# Side-chain recognition of an addiction module antidote protein by a minibinder

The target was the addiction module antidote protein of *Anaerobiospirillum thomasii*.

Target sequence: MPWPTRPSIDFINIDEDCICLLNDALKTKDLKYVLTTLCVLARYKGMSKIAKESNTNRAHLYKILSENGNPSAKKLMQIMDVLGIELSATLKKHNNLKAI

Starting binder sequence: SKPFEIALDAAKKILDQKEITDEMIEEAKEGKLPPYDKKIDEAAEEVGKKMKKAAEEDPDYEDAKYLNDMWLTILAKLDLRIAIRQLLIELGNQ

A model of the two together, with the target as the first chain:
Amino acid sequence: MPWPTRPSIDFINIDEDCICLLNDALKTKDLKYVLTTLCVLARYKGMSKIAKESNTNRAHLYKILSENGNPSAKKLMQIMDVLGIELSATLKKHNNLKAI
Amino acid sequence: SKPFEIALDAAKKILDQKEITDEMIEEAKEGKLPPYDKKIDEAAEEVGKKMKKAAEEDPDYEDAKYLNDMWLTILAKLDLRIAIRQLLIELGNQ
Repeated sequence: MPWPTRPSIDFINIDEDCICLLNDALKTKDLKYVLTTLCVLARYKGMSKIAKESNTNRAHLYKILSENGNPSAKKLMQIMDVLGIELSATLKKHNNLKAI
Repeated sequence: SKPFEIALDAAKKILDQKEITDEMIEEAKEGKLPPYDKKIDEAAEEVGKKMKKAAEEDPDYEDAKYLNDMWLTILAKLDLRIAIRQLLIELGNQ
């Protein structure tokens, strides 16, 4: 099958593609997985751009979003905001409140 | 970028081995990522290895030295699914 020449990089719908991935990572309760996934998302939006907008550089952003990273909650909120991600919370077991 | 070009080439090989249906094309045009399968999982390992080598050859390797196998696996699987979707959209527009 003759495939076209490389498609435009701007065709990627990163926002929809990445939210399910991040939600899956958050369900693991593993910070290393969450940080690593955020690093992947930052790459898709432009690592240098995200680093600049979060007042850091590309190498430091890779470091703090690595498996050995331990950014503060404030830094995580800043990075998510720069990525265009808004957090919300839901109860995992809705029926537990009825049982009480 | 070079890592996405690696994923795109692998996605072409995956699709060349599949019977492409109108449903696959319609789902791609709706923005749905293709489901994981054995061919994507197998290709992700090879793609991840190539991405690791490309990162090590990057002139700014110090920036990339914190990449790990988990990062590469997540990236490779995501890149492959995005590339497959885009190829299906383009095929459906022919």

All structures and effects described here are predictions from a structural model, unverified by experiment.

## The fourth helix and the loop before it

In the first trial, E5D+L67M+L72W made the predicted interface far more stable, and the variant became the parent, the design on which later trials were built. Binder Met67, in the loop, lay against target Tyr62 as the leucine had, while positions 5 and 72 made no lasting contact before or after. Nearby, the backbone of binder Asp60 gained a hydrogen bond to target Arg43. The loop may have settled better, but no single substitution could be credited.

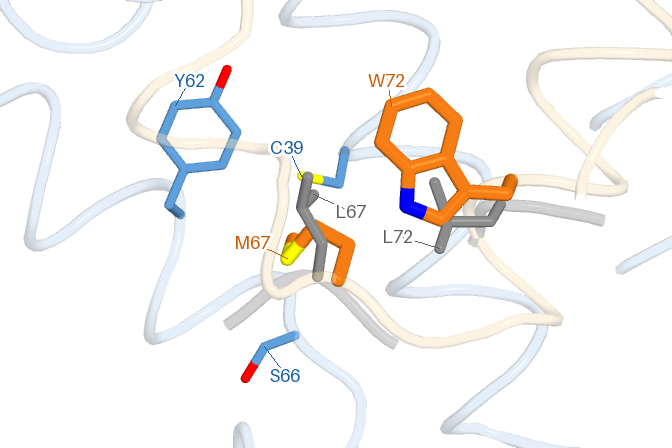
L67M and L72W near target Cys39, Tyr62 and Ser66, with old side chains gray, new ones orange and target residues blue. Each close-up shows one of several predicted models, with close polar atoms joined by dashes; the text follows the consensus of the predictions, so the two can differ.

The E90I variant was predicted to engage the target far less strongly than the parent did, and was discarded. Binder Glu90, in the fourth helix, had rested against target Pro4 and Pro7; with isoleucine, no reliable bound arrangement emerged. Glutamate can lay its methylenes against proline rings while its charge stays in water, which a branched hydrocarbon cannot imitate.

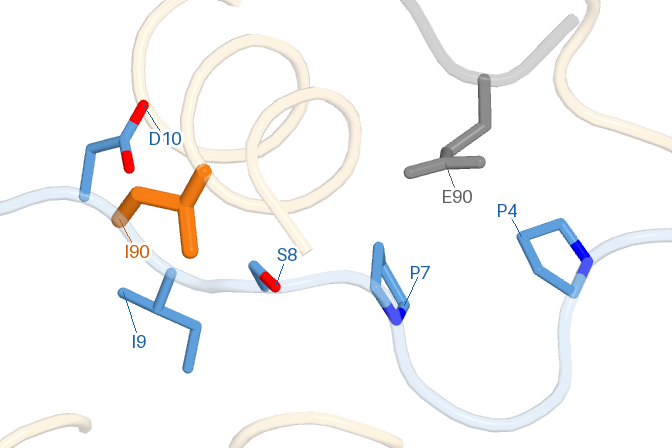
E90I near target Pro4, Pro7, Ser8, Ile9 and Asp10, with the variant laid onto the parent's pose.

Under I74M, the modelled interface became weaker, so isoleucine stayed. From the fourth helix, binder Ile74 had touched target Tyr33, Thr36, Thr37 and Val40. Methionine reached Leu21 but gave up Thr37 and Val40, suggesting that a compact, branched side chain filled this hollow better than a flexible one.

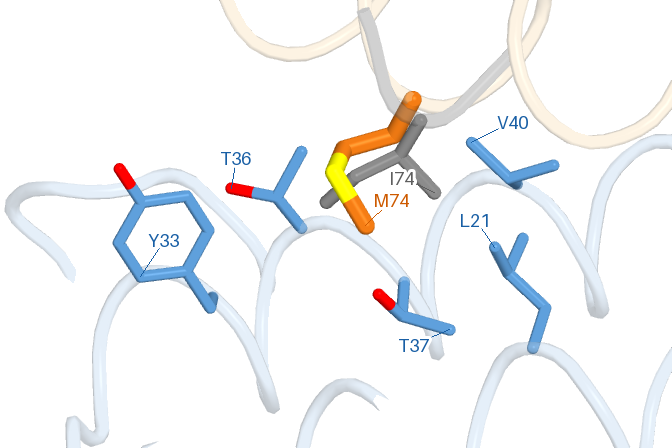
I74M among target Leu21, Tyr33, Thr36, Thr37 and Val40.

With Q86Y applied, predicted binding was greatly reduced, and the variant was dropped. Binder Gln86, also in the fourth helix, had only grazed target Ser8 and Asp10. Tyrosine met target Pro7, but binder Ile74 lost target Thr37 and binder Ala64 lost target Tyr62. The rigid ring may have shifted the binder's seating.

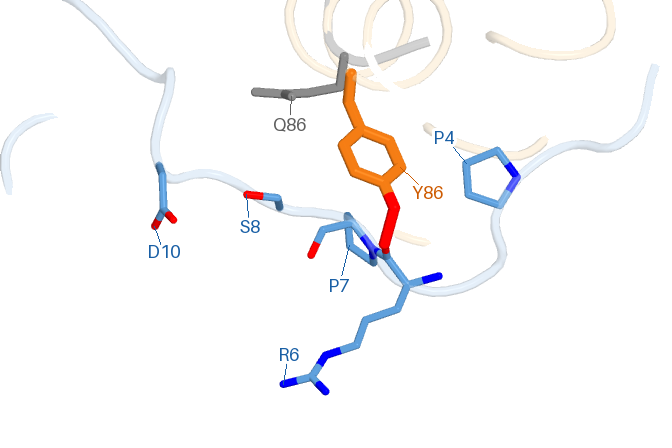
Q86Y beside target Pro4, Arg6, Pro7, Ser8 and Asp10.

Computed affinity fell with D63S, which was not kept. In the binder's loop, Asp63 had formed a salt bridge with target Arg58 and leaned on Tyr62. Serine preserved only the tyrosine contact, so the missing charge pair was the likely cost.

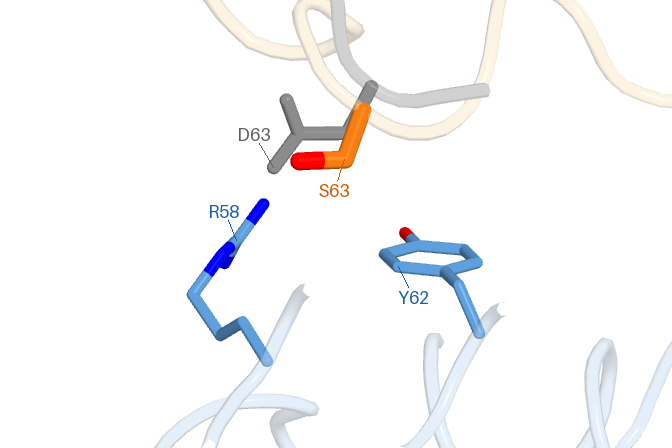
D63S beside target Arg58 and Tyr62.

The interface after W71L was predicted to be about as stable as before, and the parent stood. Early in the fourth helix, binder Trp71 had covered target Thr36, Cys39, Val40 and Arg43. Leucine exchanged Arg43 for Tyr62 and held the rest, so a smaller hydrophobic group apparently sufficed.

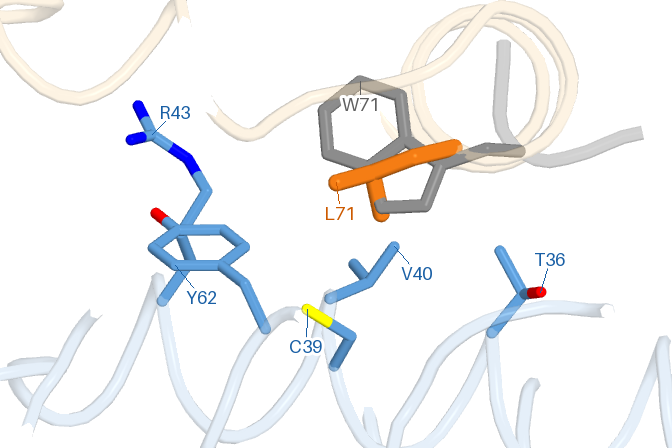
W71L among target Thr36, Cys39, Val40, Arg43 and Tyr62.

## Contacts at the target's amino terminus and Glu67

The D16Y variant was expected to engage the target about as strongly as the parent did, and was not adopted. Binder Asp16, in the first helix, had hydrogen-bonded to target Trp3, whereas tyrosine found no lasting partner. Since water competes for exposed hydrogen bonds, this one may have been worth little.

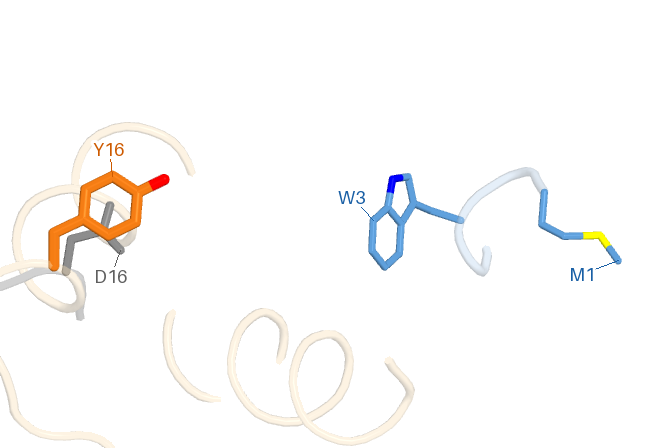
D16Y near target Met1 and Trp3.

Under N68R, the modelled interface became neither stronger nor weaker, and asparagine remained. This binder loop position traded a hydrogen bond with target Glu67 for a salt bridge to the same residue. Either polar partner seemed adequate.

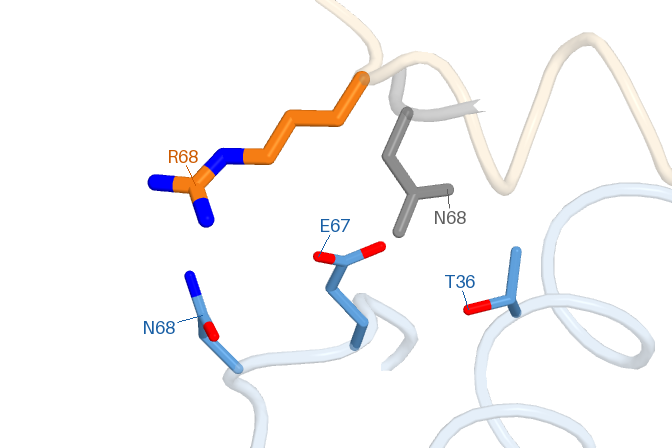
Binder N68R near target Thr36, Glu67 and Asn68.

With Q86R applied, predicted binding was maintained, and the parent was unchanged. Binder Arg86 lay along target Pro7, Ser8 and Ile9 and hydrogen-bonded to the Ser8 backbone, far more contact than glutamine had made, yet without benefit. Its tolerance suggested that tyrosine's difficulty here had been shape or rigidity more than size.

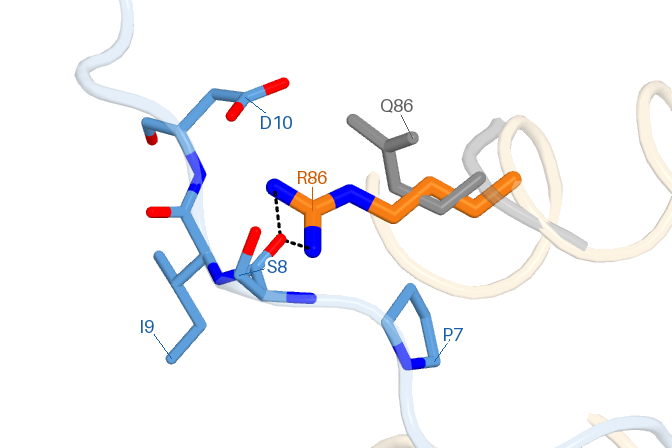
Q86R beside target Pro7, Ser8, Ile9 and Asp10.

Computed affinity stayed level with L15D, which was set aside. Binder Leu15, in the first helix, had touched target Trp3, and aspartate did not. That hydrophobic contact appeared dispensable on its own.

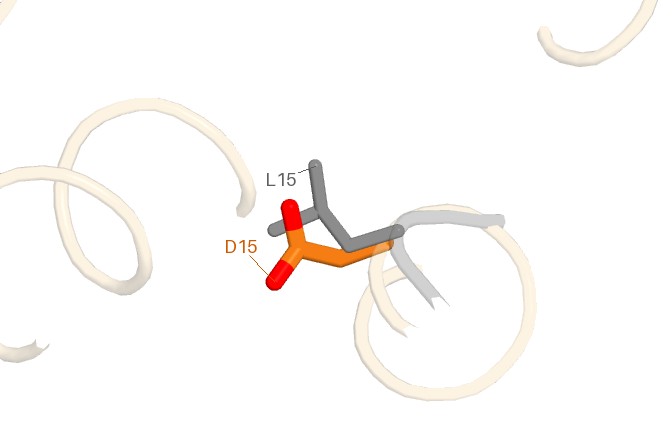
L15D, with the parent laid onto the new pose and no target residue close enough to draw.

## The binder's loops and the helical face

The interface after E19P was predicted to be more stable, and this variant became the parent. Position 19, in the loop after the binder's first helix, had no lasting target contact as either residue. Elsewhere, binder Asp63 gained a salt bridge to target Arg43, binder Leu78 reached target Asp17, and the backbone of binder Gly31 hydrogen-bonded to target Asn13. Proline restricts the backbone and may have helped indirectly by stiffening the loop.

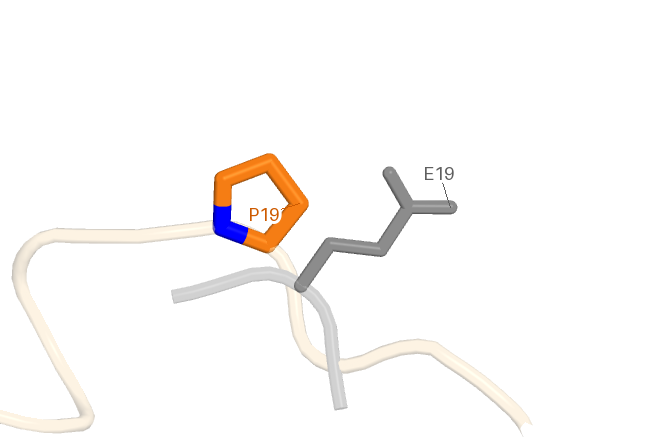
E19P, with no target residue close enough to draw.

The L33I+L78I+Q94L variant was predicted to engage the target about as strongly as the parent did, and was not retained. Binder Leu33, in a loop, had contacted target Asp17 and Cys20; isoleucine only brushed Asp17. In the fourth helix, Ile78 kept target Leu21 and Tyr44 but lost Ile14 and Asp17, while the binder's terminal residue lost its faint contact with target Pro2 and Pro4. The retained hydrophobic contacts may have mattered most.

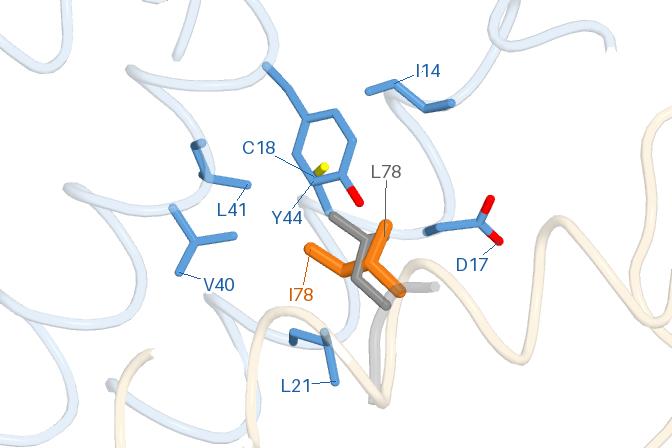
L78I among target Ile14, Asp17, Cys18, Leu21, Val40, Leu41 and Tyr44.

Under Y61D+M70A+D79N, the modelled interface became much weaker, and the parent was kept. Binder loop position 61 replaced an aromatic contact with target Arg43 by a salt bridge, while binder Asp60 and Asp63 lost their bonds to that arginine. In the fourth helix, Ala70 lacked methionine's contacts with target Tyr33 and Thr36, and Asn79 lacked aspartate's hydrogen bond to target Tyr44. Lost packing and a disturbed loop were both plausible causes, but could not be separated.

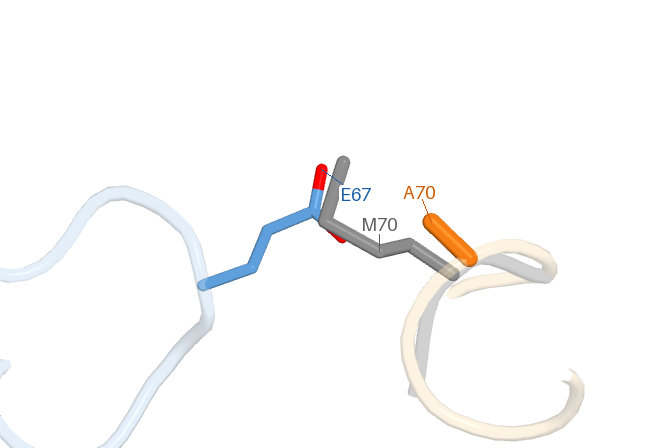
M70A near target Glu67, with the parent laid onto the new pose.

With Y61F+K77F+L87I applied, predicted binding was reduced, and the set was discarded. Binder Phe61 still met target Arg43, and binder Ile87 still met target Trp3. In the fourth helix, Phe77 kept lysine's contact with target Leu21 but could not supply its hydrogen bond to target Tyr33, which binder Met70 also left. This loss may have contributed, although it was not tested alone.

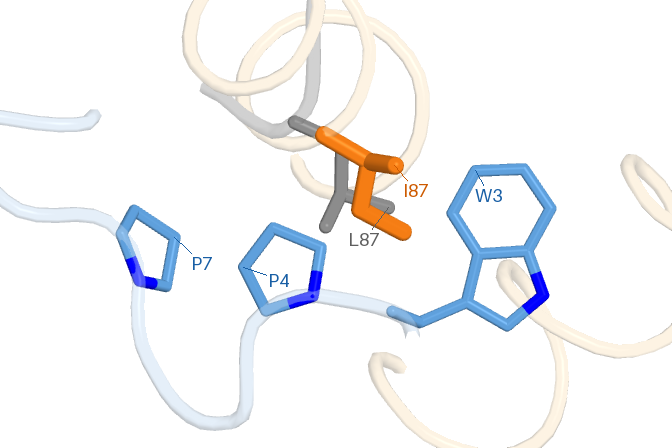
L87I near target Trp3, Pro4 and Pro7.

Computed affinity dropped with D60N+A64I+R85F, and the parent again stood. In the binder's loop, Asn60 lost the backbone hydrogen bond to target Arg43, while Ile64 pressed more fully than alanine against Arg43 and Tyr62. Binder Arg85, in the fourth helix, had formed a salt bridge with target Asp17 and a hydrogen bond to the Ile12 backbone; phenylalanine merely rested on Ile12. Taken together, the added hydrophobic contacts apparently did not repay the polar losses.

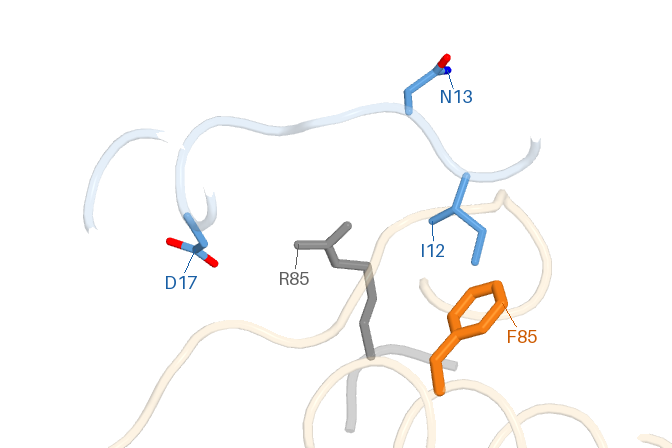
R85F near target Ile12, Asn13 and Asp17.

## Around target Trp3 and Tyr44

The interface after K12E+D16A+I20S was predicted to be far less stable, and the variant was dropped. Binder Lys12 and Asp16, in the first helix, and Ile20, in the following loop, had all touched target Trp3, with Lys12 also hydrogen-bonding to the target's Pro4 backbone. The variant could not be placed on the target with confidence. Because D16Y had been tolerated, the charge reversal, the smaller residue at 20 or the combined stripping of Trp3 seemed likelier causes than that lost hydrogen bond alone.

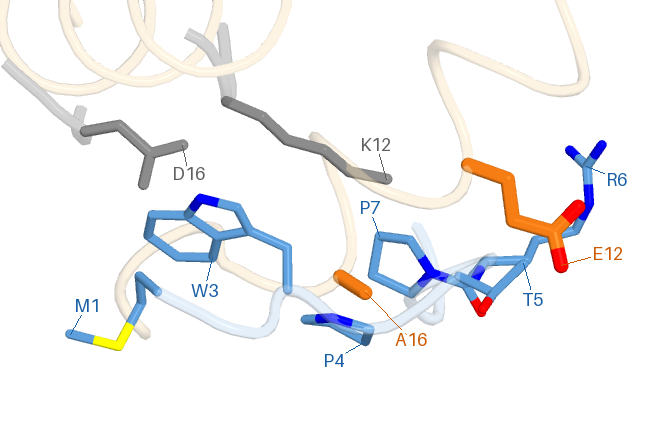
K12E and D16A near target Met1, Trp3, Pro4, Thr5, Arg6 and Pro7, with the variant laid onto the parent's pose.

The D79S variant was predicted to engage the target more strongly than the parent did, and replaced it. Serine, in the binder's fourth helix, gave up aspartate's hydrogen bond to target Tyr44 and made no lasting contact, while binder Arg81 came against target Asp17. The contacts did not clearly explain the gain, though removing a charge beside a hydrophobic patch may have helped. The result also made the lost Tyr44 bond an unlikely explanation for the decline with Y61D+M70A+D79N.

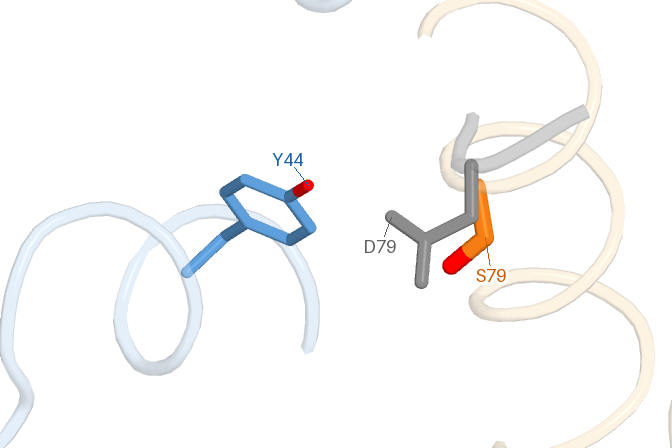
D79S beside target Tyr44.

## The complex and the target's preferences

The best design carried E5D+E19P+L67M+L72W+D79S. Its interface was modelled with confidence and was predicted to be far stronger than the starting one.

Final binder sequence: SKPFDIALDAAKKILDQKPITDEMIEEAKEGKLPPYDKKIDEAAEEVGKKMKKAAEEDPDYEDAKYMNDMWWTILAKLSLRIAIRQLLIELGNQ

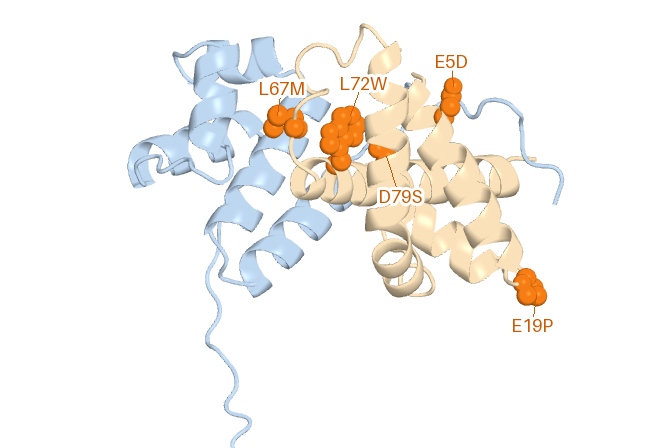
The final complex, with the target pale blue, the binder pale orange and side chains differing from the start as orange spheres.

The predictions favored a hydrophobic stripe of binder positions 70, 71, 74, 75 and 78 against target Leu21, Tyr33, Thr36, Val40 and Tyr44. Isoleucine suited 74 better than methionine, while 71 accepted tryptophan or leucine. Around the stripe they favored aspartate at 63 for target Arg58 and Arg43, and a polar partner at 68 for target Glu67. On the evidence of combined substitutions only, they also favored Lys77 for target Tyr33, Arg85 for target Asp17, and keeping Lys12 and Ile20 against target Trp3.

Beside target Pro7, they favored glutamate at binder position 90 and a flexible polar residue at 86. Proline at 19 and serine at 79 helped without lasting target contact. The changes to avoid were isoleucine at 90, tyrosine at 86, removal of the charge at 63, and stripping several contacts from target Trp3 at once.